# Reading an antibody interface on a bacterial cupin protein

Target, a cupin domain-containing protein from Bacteria: MDKNAHSLIARPLAQASHLIGLCAPSQVRVLGPHEKLDPASDWIIGIKPFSDGASLHDGHWERHPVGDEVLCLLDGEVRVLLRPQRRGEEAPVLELSAGQMLVVPRGCWHRLEAVQPGRLMFITPARGSEHEKVQP

Starting antibody Fv, heavy chain then light chain: VH: DVKLVESGGGLVKPGGSLKLSCAASGFTFSIYFMSWVRQTPEKRLEWVAIIAPDGIDAYYSDSVKGRFTISRDNAKNTLYLQMSSLKSEDTAMYYCTRDSPFSFFNNVLKYWGQGTSVTVSS VL: DIQMTQSPASLSASVGETVTITCRASGNVDKDLAWYQQKQGKSPQLLVYNAKLLEDGVPSRFSGSGSGTQYSLKINSLQPEDFGSYYCQHSYDVPYTFGGGTKLEIK

This is the structural model for those sequences.
């Protein structure tokens, strides 16, 4: 068997070290951790370990204007907060437990809070993410 | 508090070798990318190398590729830079920096150590 | 590789003035751009990330702007503590590259 022709596919990938790029038509690419410039990928899959809010970029709202995002919690516990449409409204809160998935619709401002350390799998649009600081 | 402390710098002759260390504390070291950045005597900042959280993937600037090796020991919360075949243009202050966790956002060098000086001269 | 062209290389200004430092990238860096301040004898300190977000503790007289290949750092109402060197840096892809720096001197 030619191991070099399939070495990345035949080898388990470390979390936090590689991304998976999903390309039309139904092709998969293995990406290094800094290959954001891959124009062939429309979607990126990764698994990110987190220990606290800083490792989940707390204090920032995020949205993906060009596509939906799937979040899958492998272990730990996370809260997903959705930005209120009107100032002063309470932010809707979704609890995400290990084994659960959540679809975040395109354009939806959200942020994550780490409740217990764990690993989050994300399936996210490759480009166009926007961020804003949470205001007091 | 996040703290990064570099050591191992010094004076070395061209062609020599030197190993830099960076002791990290105040954060979960094993989930962050770590980088080395150097500042030349002309005050230019040059990114040198980055290593992934698990220590397997590493990337280098072209100026050091093949001569420098970045590594980490997550059990000791320590980042390393093994420098070989040193040239006079490697003379710089070497900074340890905490890069991002594995993410698409906020890829910045937020925390910097105080630096360790490397001088390559005859 | 993406190169950063920073200008001006040096700048003198008086307290209370407004100054602007610019960086041009040789390719799109998609707002993966940071600004650092370095005071004499110290390591660089982050001021701005994601082109326009201020690091916590940075005075609001600093602002970052730009997109694509063109970016700016603006300092309104200069204070004596603002003198030093300023660097832009992209983190869009490896290698990261820095601008050549701007030395800001207060008259």

Residues are numbered sequentially along each chain. All structures and outcomes here, including every statement about binding, come from a computer model's predictions; no assay has tested them.

## The site

Cupins are built around a small beta-barrel. In the starting model, the heavy chain covered most of the site. Its CDR-H1 lay along target Pro49, Phe50 and Ser51, and its CDR-H2 sat over a loop containing target Ala16 and Ser17. From CDR-H3, heavy-chain Phe104 lay among target Leu19, Ile44, Phe122 and Thr124, while heavy-chain Phe105 faced target His57, His60 and His131. The light chain added polar contacts, including salt bridges from Asp32 to target Lys36 and from Asp56 to target Lys133.

## The histidine cluster and the neighboring loops

Trial 1 put tryptophan in place of heavy-chain Phe105, which stacked against target His57, His60 and His131, and tyrosine in place of light-chain Leu53, which only grazed target His60, His131 and Lys133. Together, the changes are expected to leave affinity about level with the parent, which was kept. Trp105 held the same three histidines, and light-chain Tyr53 added a hydrogen bond to the backbone of target His131. One aromatic ring probably did much the same job as the other.

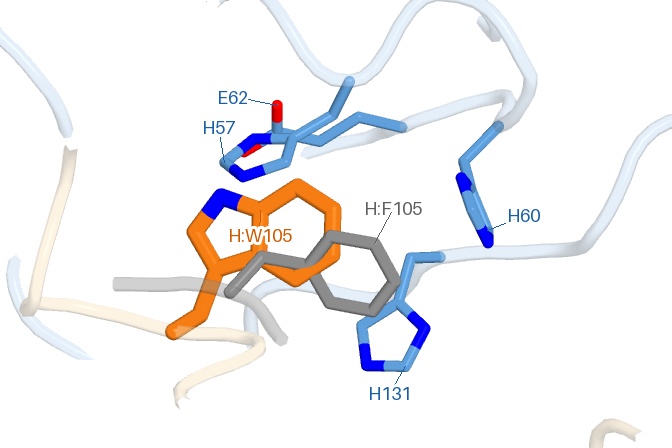
Tryptophan in place of heavy-chain Phe105, with target His57, His60, Glu62 and His131; the old side chain is gray, the new one orange and the target blue. Each close-up shows one of several predicted models, with close polar atoms joined by dashes; some don't hold up in repeat predictions, and the text doesn't count them.

Trial 2 placed tyrosine at heavy-chain Asp57, which hydrogen-bonded to target His18. It also placed phenylalanine at light-chain Asn50, lightly touching target His131, and arginine at light-chain Ser91, close to target Lys36. No real shift in affinity is expected, so the parent stood. Heavy-chain Tyr57 exchanged the hydrogen bond for contact with target Gly32 and Pro33, a trade that may have balanced out. The light-chain changes made little new contact.

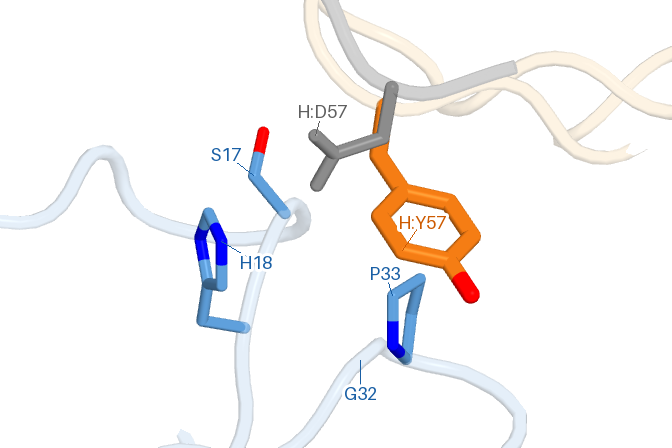
Tyrosine in place of heavy-chain Asp57, with target Ser17, His18, Gly32 and Pro33.

Trial 3 combined four changes: leucine for heavy-chain Ile31, which lay on target Pro49 and Phe50; valine for heavy-chain Phe102, which was buried among residues from target Ala16 to Lys48; arginine for light-chain Asp32, the salt-bridge partner of target Lys36; and alanine for light-chain Asp93, at the edge of target His34. Predicted affinity is about the same, and none was carried forward. Heavy-chain Leu31 also reached target Ser51, but Val102 covered less of the target, and light-chain Arg32 set like charges near each other at Lys36. Gains and losses may have offset each other.

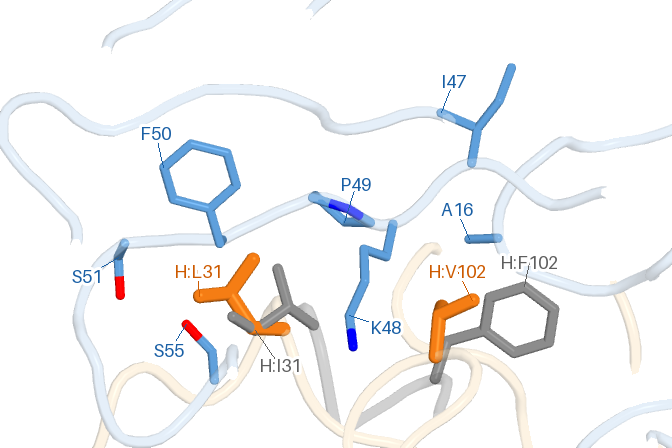
Valine in place of heavy-chain Phe102 and leucine in place of Ile31, with target Ala16, Ile47, Lys48, Pro49, Phe50, Ser51 and Ser55.

## The His34 loop and the base of CDR-H3

Trial 4 introduced aspartate for heavy-chain Phe33, which rested on target Pro33 and His34; asparagine for heavy-chain Phe104, in its largely greasy pocket; and glycine for light-chain Asp93, near target His34. This combination is expected to enhance affinity, and all three changes entered the parent. The binder settled into a shifted position. Heavy-chain Asp33 hydrogen-bonded to target His34 and Asn104 to target His57, while light-chain Val94 and Tyr96 also gained hydrogen bonds to His34. The new polar pairings may have helped, but the shift prevents credit from going to any single change.

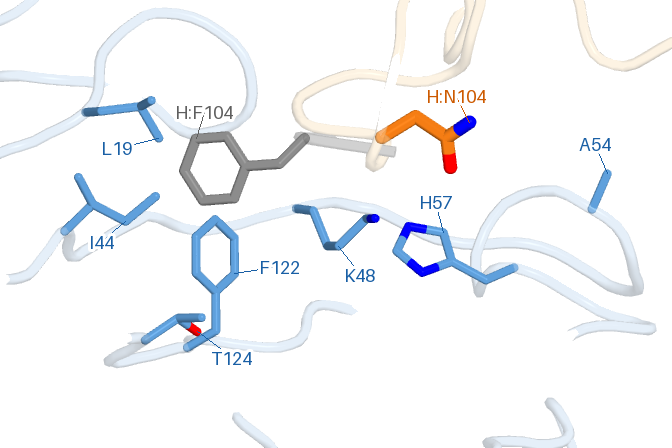
Asparagine in place of heavy-chain Phe104, with target Leu19, Ile44, Lys48, Ala54, His57, Phe122 and Thr124.

Trial 5 tested leucine for heavy-chain Phe102, which no longer had a lasting contact; aspartate for light-chain Leu53, now against target His131; and tyrosine for light-chain Val94, paired backbone to backbone with target His34. The set is expected to reduce affinity, so the parent was retained. Light-chain Asp53 lost its packing, and Tyr94 lay on target Pro33 and His34 without the backbone pairing. Light-chain Tyr96 also let go of His34. The lost light-chain contacts are the likeliest reason, though they cannot be separated.

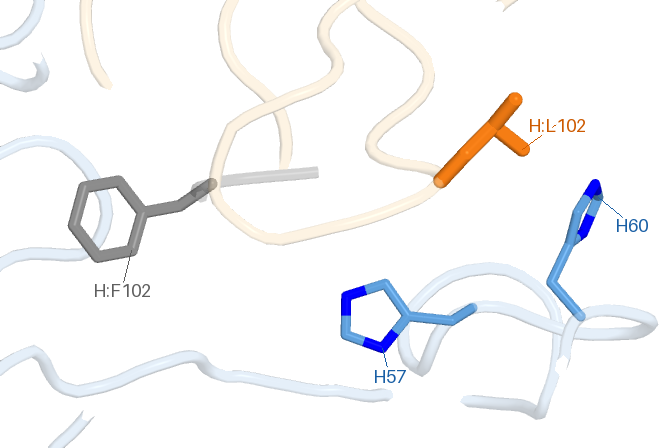
Leucine in place of heavy-chain Phe102, with the old binder laid onto the new pose and target His57 and His60 drawn.

Trial 6 set serine at heavy-chain Asp54, which skimmed target Ala16; glycine at heavy-chain Asp57, in a salt bridge with target Arg11; and arginine at light-chain Tyr49, which hydrogen-bonded to target His60 and lay against it. Affinity is expected to stay about where it was, and the parent did not change. Light-chain Arg49 kept its contact with His60 and formed a salt bridge with target Asp58. Heavy-chain Ser54 gained a hydrogen bond to the backbone of target Ala16, but Gly57 gave up its charge pairing, so new polar contacts may have paid for lost ones.

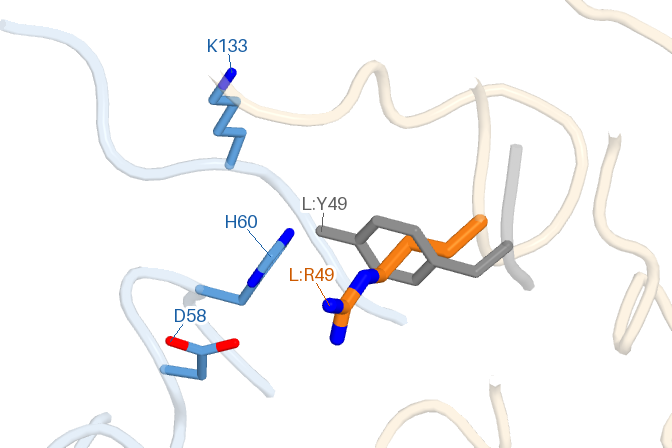
Arginine in place of light-chain Tyr49, with target Asp58, His60 and Lys133.

Trial 7 brought in valine for heavy-chain Phe102 and tyrosine for heavy-chain Phe105, neither of which had a steady partner, plus aspartate for light-chain Tyr92, near target Lys36. Little or no change in affinity is expected, and the parent remained. Heavy-chain Val102 touched target Ala16, Tyr105 met target His57 and His131, and light-chain Asp92 paired with Lys36 through opposite charges. Heavy-chain Tyr59 and light-chain Tyr96 meanwhile lost packing on target His34, which may have cancelled those gains.

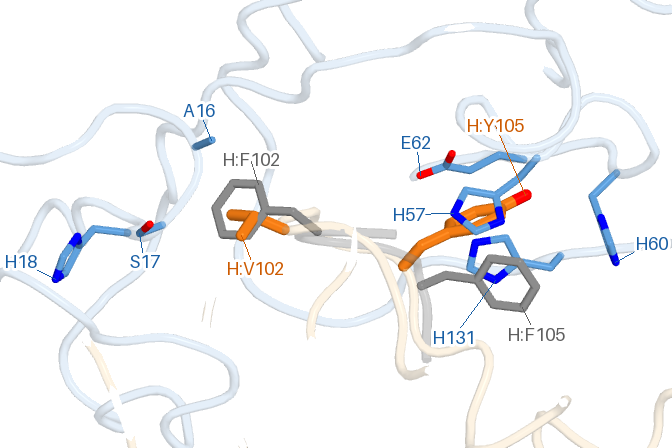
Valine in place of heavy-chain Phe102 and tyrosine in place of Phe105, with target Ala16, Ser17, His18, His57, His60, Glu62 and His131.

## The far side of CDR-H3 and the CDR-H2 loop

Trial 8 again placed tyrosine at heavy-chain Phe105, still without a steady contact, now alongside phenylalanine at heavy-chain Asn107, which brushed target His34. The pair is expected to enhance affinity, and both changes joined the parent. Tyr105 now lay against target Ile44 and Phe107 against His34. Added aromatic surface is a reasonable explanation, but the two contributions were not separated.

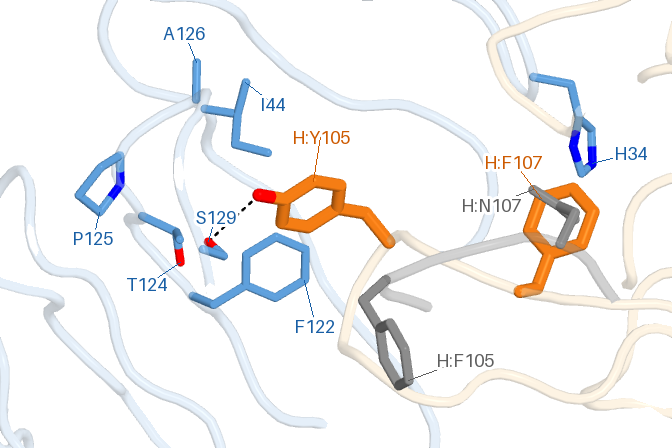
Tyrosine in place of heavy-chain Phe105 and phenylalanine in place of Asn107, with the old binder laid onto the new pose and target His34, Ile44, Phe122, Thr124, Pro125, Ala126 and Ser129 drawn.

Trial 9 paired threonine for heavy-chain Ala52, at the edge of target Ser17, with valine for heavy-chain Phe102, which in this parent packed against target His60 and His131. These changes are expected to reduce affinity, and the parent was left alone. Thr52 gained contact with target Ser17 and Pro33, whereas Val102 lost its firm hold on the histidines. The smaller side chain is the likelier cause.

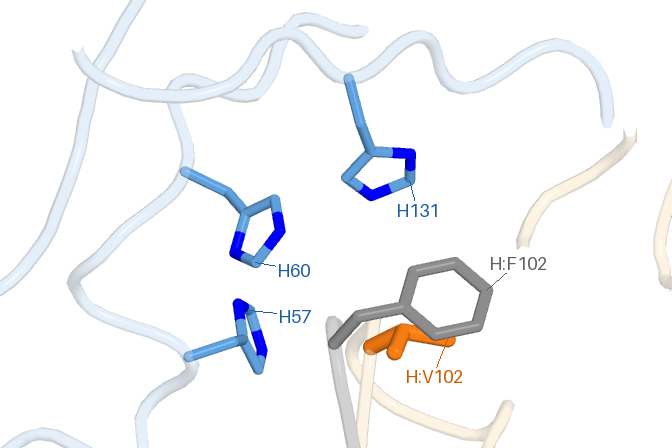
Valine in place of heavy-chain Phe102, with target His57, His60 and His131.

Trial 10 returned to threonine for heavy-chain Ala52, adding leucine for heavy-chain Pro53, which had no steady contact, and glutamate for light-chain Asp30, near target Arg127. The combination is expected to enhance affinity, and the parent took up all three. Heavy-chain Thr52 lay on target Pro33 and Leu53 on target Ala16 and Pro49, while light-chain Glu30 held nothing steadily. Extra nonpolar contact from CDR-H2 may have contributed. Heavy-chain Asn104 also gained hydrogen bonds to target Lys48 and Thr124.

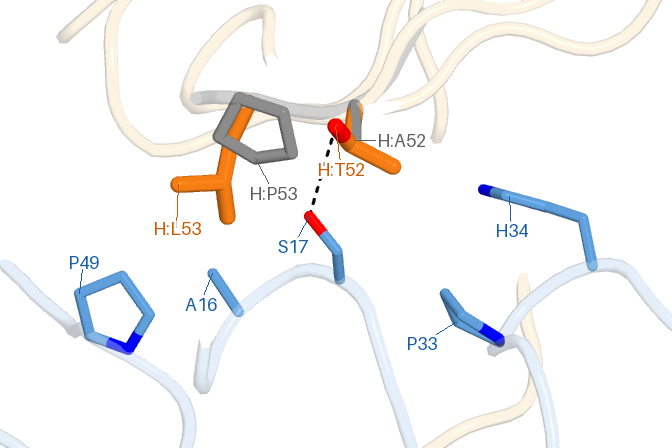
Threonine in place of heavy-chain Ala52 and leucine in place of Pro53, with target Ala16, Ser17, Pro33, His34 and Pro49.

## CDR-H1 along the Pro49 to Ser55 stretch

Trial 11 substituted leucine for heavy-chain Ile31, which lay on target Pro49, Phe50 and Ser51; phenylalanine for heavy-chain Tyr32, which hydrogen-bonded to the backbone of target Ser55; and valine for heavy-chain Phe102, on target His60 and His131. A drop in affinity is expected, so the parent carried on without them. Leu31 reached Ser55 as well, but Phe32 lacked the hydroxyl for the old hydrogen bond, and Val102 only skimmed the histidines. Those two losses probably outweighed the gain.

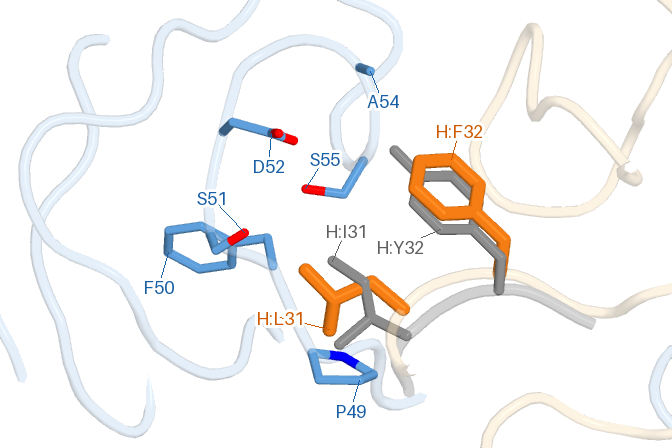
Leucine in place of heavy-chain Ile31 and phenylalanine in place of Tyr32, with target Pro49, Phe50, Ser51, Asp52, Ala54 and Ser55.

Trial 12 tried leucine at heavy-chain Ile31 once more, with alanine for heavy-chain Asp57, hydrogen-bonded to target Ser17; leucine for heavy-chain Asp99, near target His34; and histidine for light-chain Lys52, which had no steady contact. This set is expected to enhance affinity, and all four changes moved into the parent. Heavy-chain Leu31 again extended to target Ser55, and light-chain His52 hydrogen-bonded to the backbone of target His131. These contacts may have outweighed the hydrogen bond lost at position 57; Leu99 gained no clear contact.

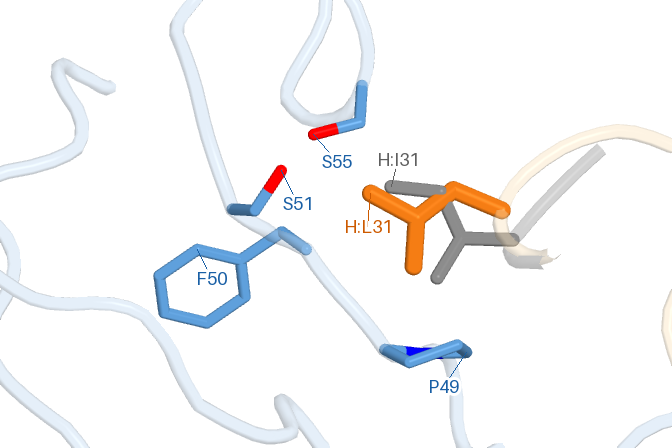
Leucine in place of heavy-chain Ile31, with target Pro49, Phe50, Ser51 and Ser55.

Trial 13 reversed heavy-chain Leu31 to isoleucine, put arginine at heavy-chain Ile50, which lay on target His34, and put threonine at two light-chain positions: Asn50, hydrogen-bonded to target His131, and Val94, paired with His34. Together they are expected to reduce affinity, and the parent kept its residues. Heavy-chain Ile31 lost Ser55, Arg50 moved to target Pro33, and both light-chain threonines lost their hydrogen bonds. Weaker light-chain anchoring is a plausible reason, but four changes came together.

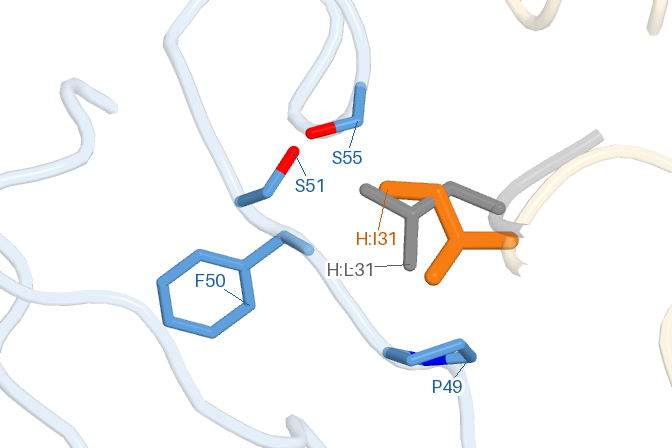
Isoleucine in place of heavy-chain Leu31, with target Pro49, Phe50, Ser51 and Ser55.

## The polar center and the light-chain edge

Trial 14 replaced heavy-chain Phe102, on target His60 and His131, with valine; heavy-chain Asn104, hydrogen-bonded to target Lys48, His57, Glu69 and Thr124, with histidine; and heavy-chain Asn106, near target His131, with isoleucine. Affinity is expected to hold roughly steady, leaving the parent in place. His104 kept hydrogen bonds to Lys48 and Glu69 and packed on Lys48, Phe122 and Thr124. Val102 retained only His131. Histidine, also polar, could apparently stand in for much of asparagine's role.

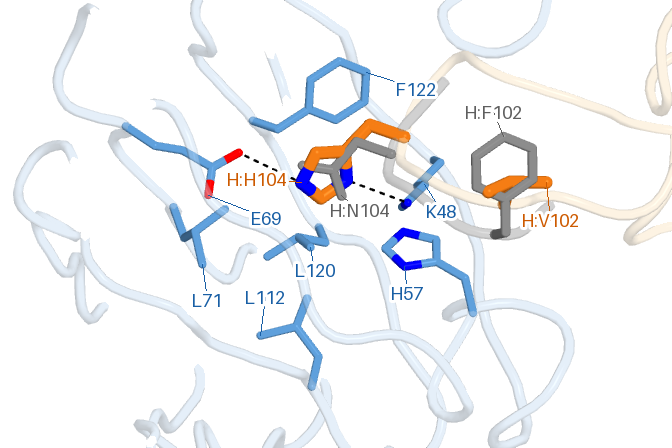
Histidine in place of heavy-chain Asn104 and valine in place of Phe102, with target Lys48, His57, Glu69, Leu71, Leu112, Leu120 and Phe122.

Trial 15 exchanged heavy-chain Asp33, hydrogen-bonded to target His34, for asparagine, and light-chain Glu30, near target Arg127, for tyrosine. The two are expected to reduce affinity, and neither was adopted. Heavy-chain Asn33 kept the contacts with His34, and light-chain Tyr30 lay on Arg127, so the contacts do not explain the result. Losing two negative charges near potentially or normally positive side chains is one possible reason.

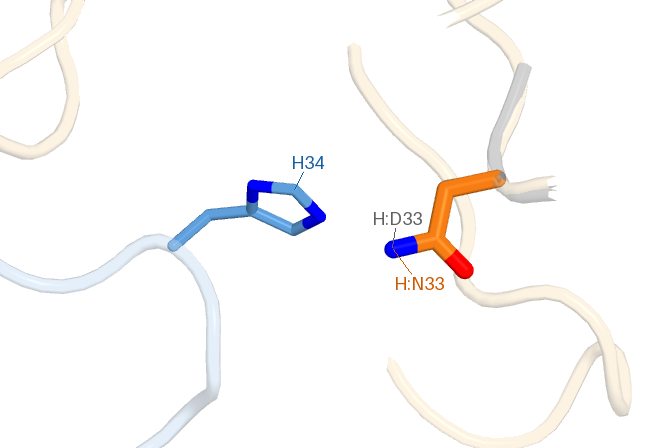
Asparagine in place of heavy-chain Asp33, with target His34.

Trial 16 set phenylalanine at heavy-chain Tyr32, hydrogen-bonded to the backbone of target Ser55; glutamate at heavy-chain Pro101, at the edge of target Ala54, Ser55 and His57; and phenylalanine at light-chain Leu53, on target His131, Glu132 and Lys133. Affinity is expected to remain about the same, and the parent stayed. Heavy-chain Glu101 formed a salt bridge with target Lys48, but Asn104 lost its hydrogen bonds to Lys48 and Glu69. Light-chain Phe53 added contact with target His60. Gains again seem to have offset losses.

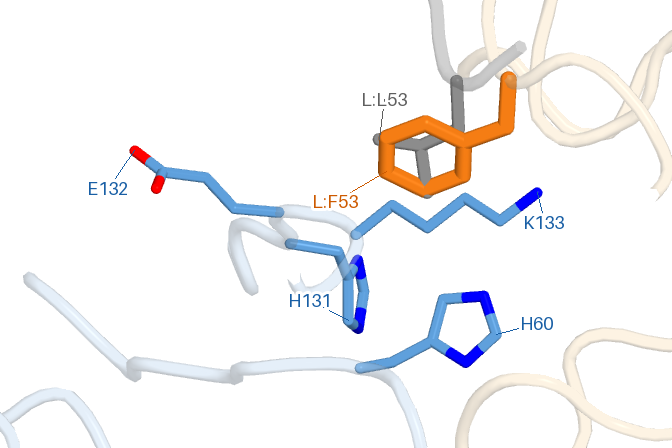
Phenylalanine in place of light-chain Leu53, with target His60, His131, Glu132 and Lys133.

The parent after trial 12 therefore remained the best design, and it is predicted to bind far better than the start.

Final antibody Fv, heavy chain then light chain: VH: DVKLVESGGGLVKPGGSLKLSCAASGFTFSLYDMSWVRQTPEKRLEWVAIITLDGIAAYYSDSVKGRFTISRDNAKNTLYLQMSSLKSEDTAMYYCTRLSPFSNYNFVLKYWGQGTSVTVSS VL: DIQMTQSPASLSASVGETVTITCRASGNVEKDLAWYQQKQGKSPQLLVYNAHLLEDGVPSRFSGSGSGTQYSLKINSLQPEDFGSYYCQHSYGVPYTFGGGTKLEIK

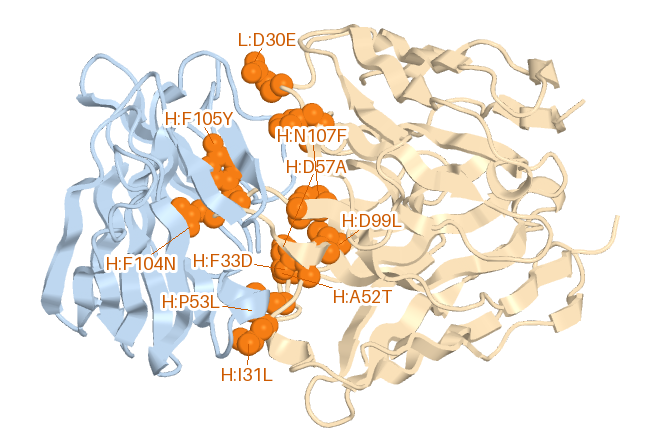
The whole final complex, with the target pale blue, the binder pale orange and the side chains that differ from the start shown as orange spheres.

## What this target wants from a binder

The predictions favor a heavy chain with nonpolar side chains at its edges and polar ones at its center. At heavy-chain position 31, leucine spans target Pro49 to Ser55, though its effect was never isolated. Tyrosine at 32 can hydrogen-bond to the backbone of target Ser55; phenylalanine cannot, yet its outcomes were mixed. Aspartate at 33 suits target His34, and asparagine looked weaker in company with another change.

In CDR-H2, threonine at 52 and leucine at 53 cover target Pro33, Ala16 and Pro49. In CDR-H3, an aromatic residue at 102 suits target His60 and His131: valine never improved on phenylalanine, and it lowered predicted affinity in two combinations where it lost those contacts. Position 104 wants a polar side chain among target Lys48, His57, Glu69 and Thr124, while aromatic residues at 105 and 107 cover target Ile44, Phe122 and His34.

On the light chain, valine at 94 is the safer choice beside target His34, since both replacements came with losses. Leucine or an aromatic residue fits at 53, where aspartate fared poorly in a mixed set. Asparagine at 50 and histidine at 52 can hydrogen-bond to target His131, and Asp56, never varied, pairs with target Lys133. The main things to avoid are shrinking side chains that cover the histidines and giving up hydrogen bonds without replacing them.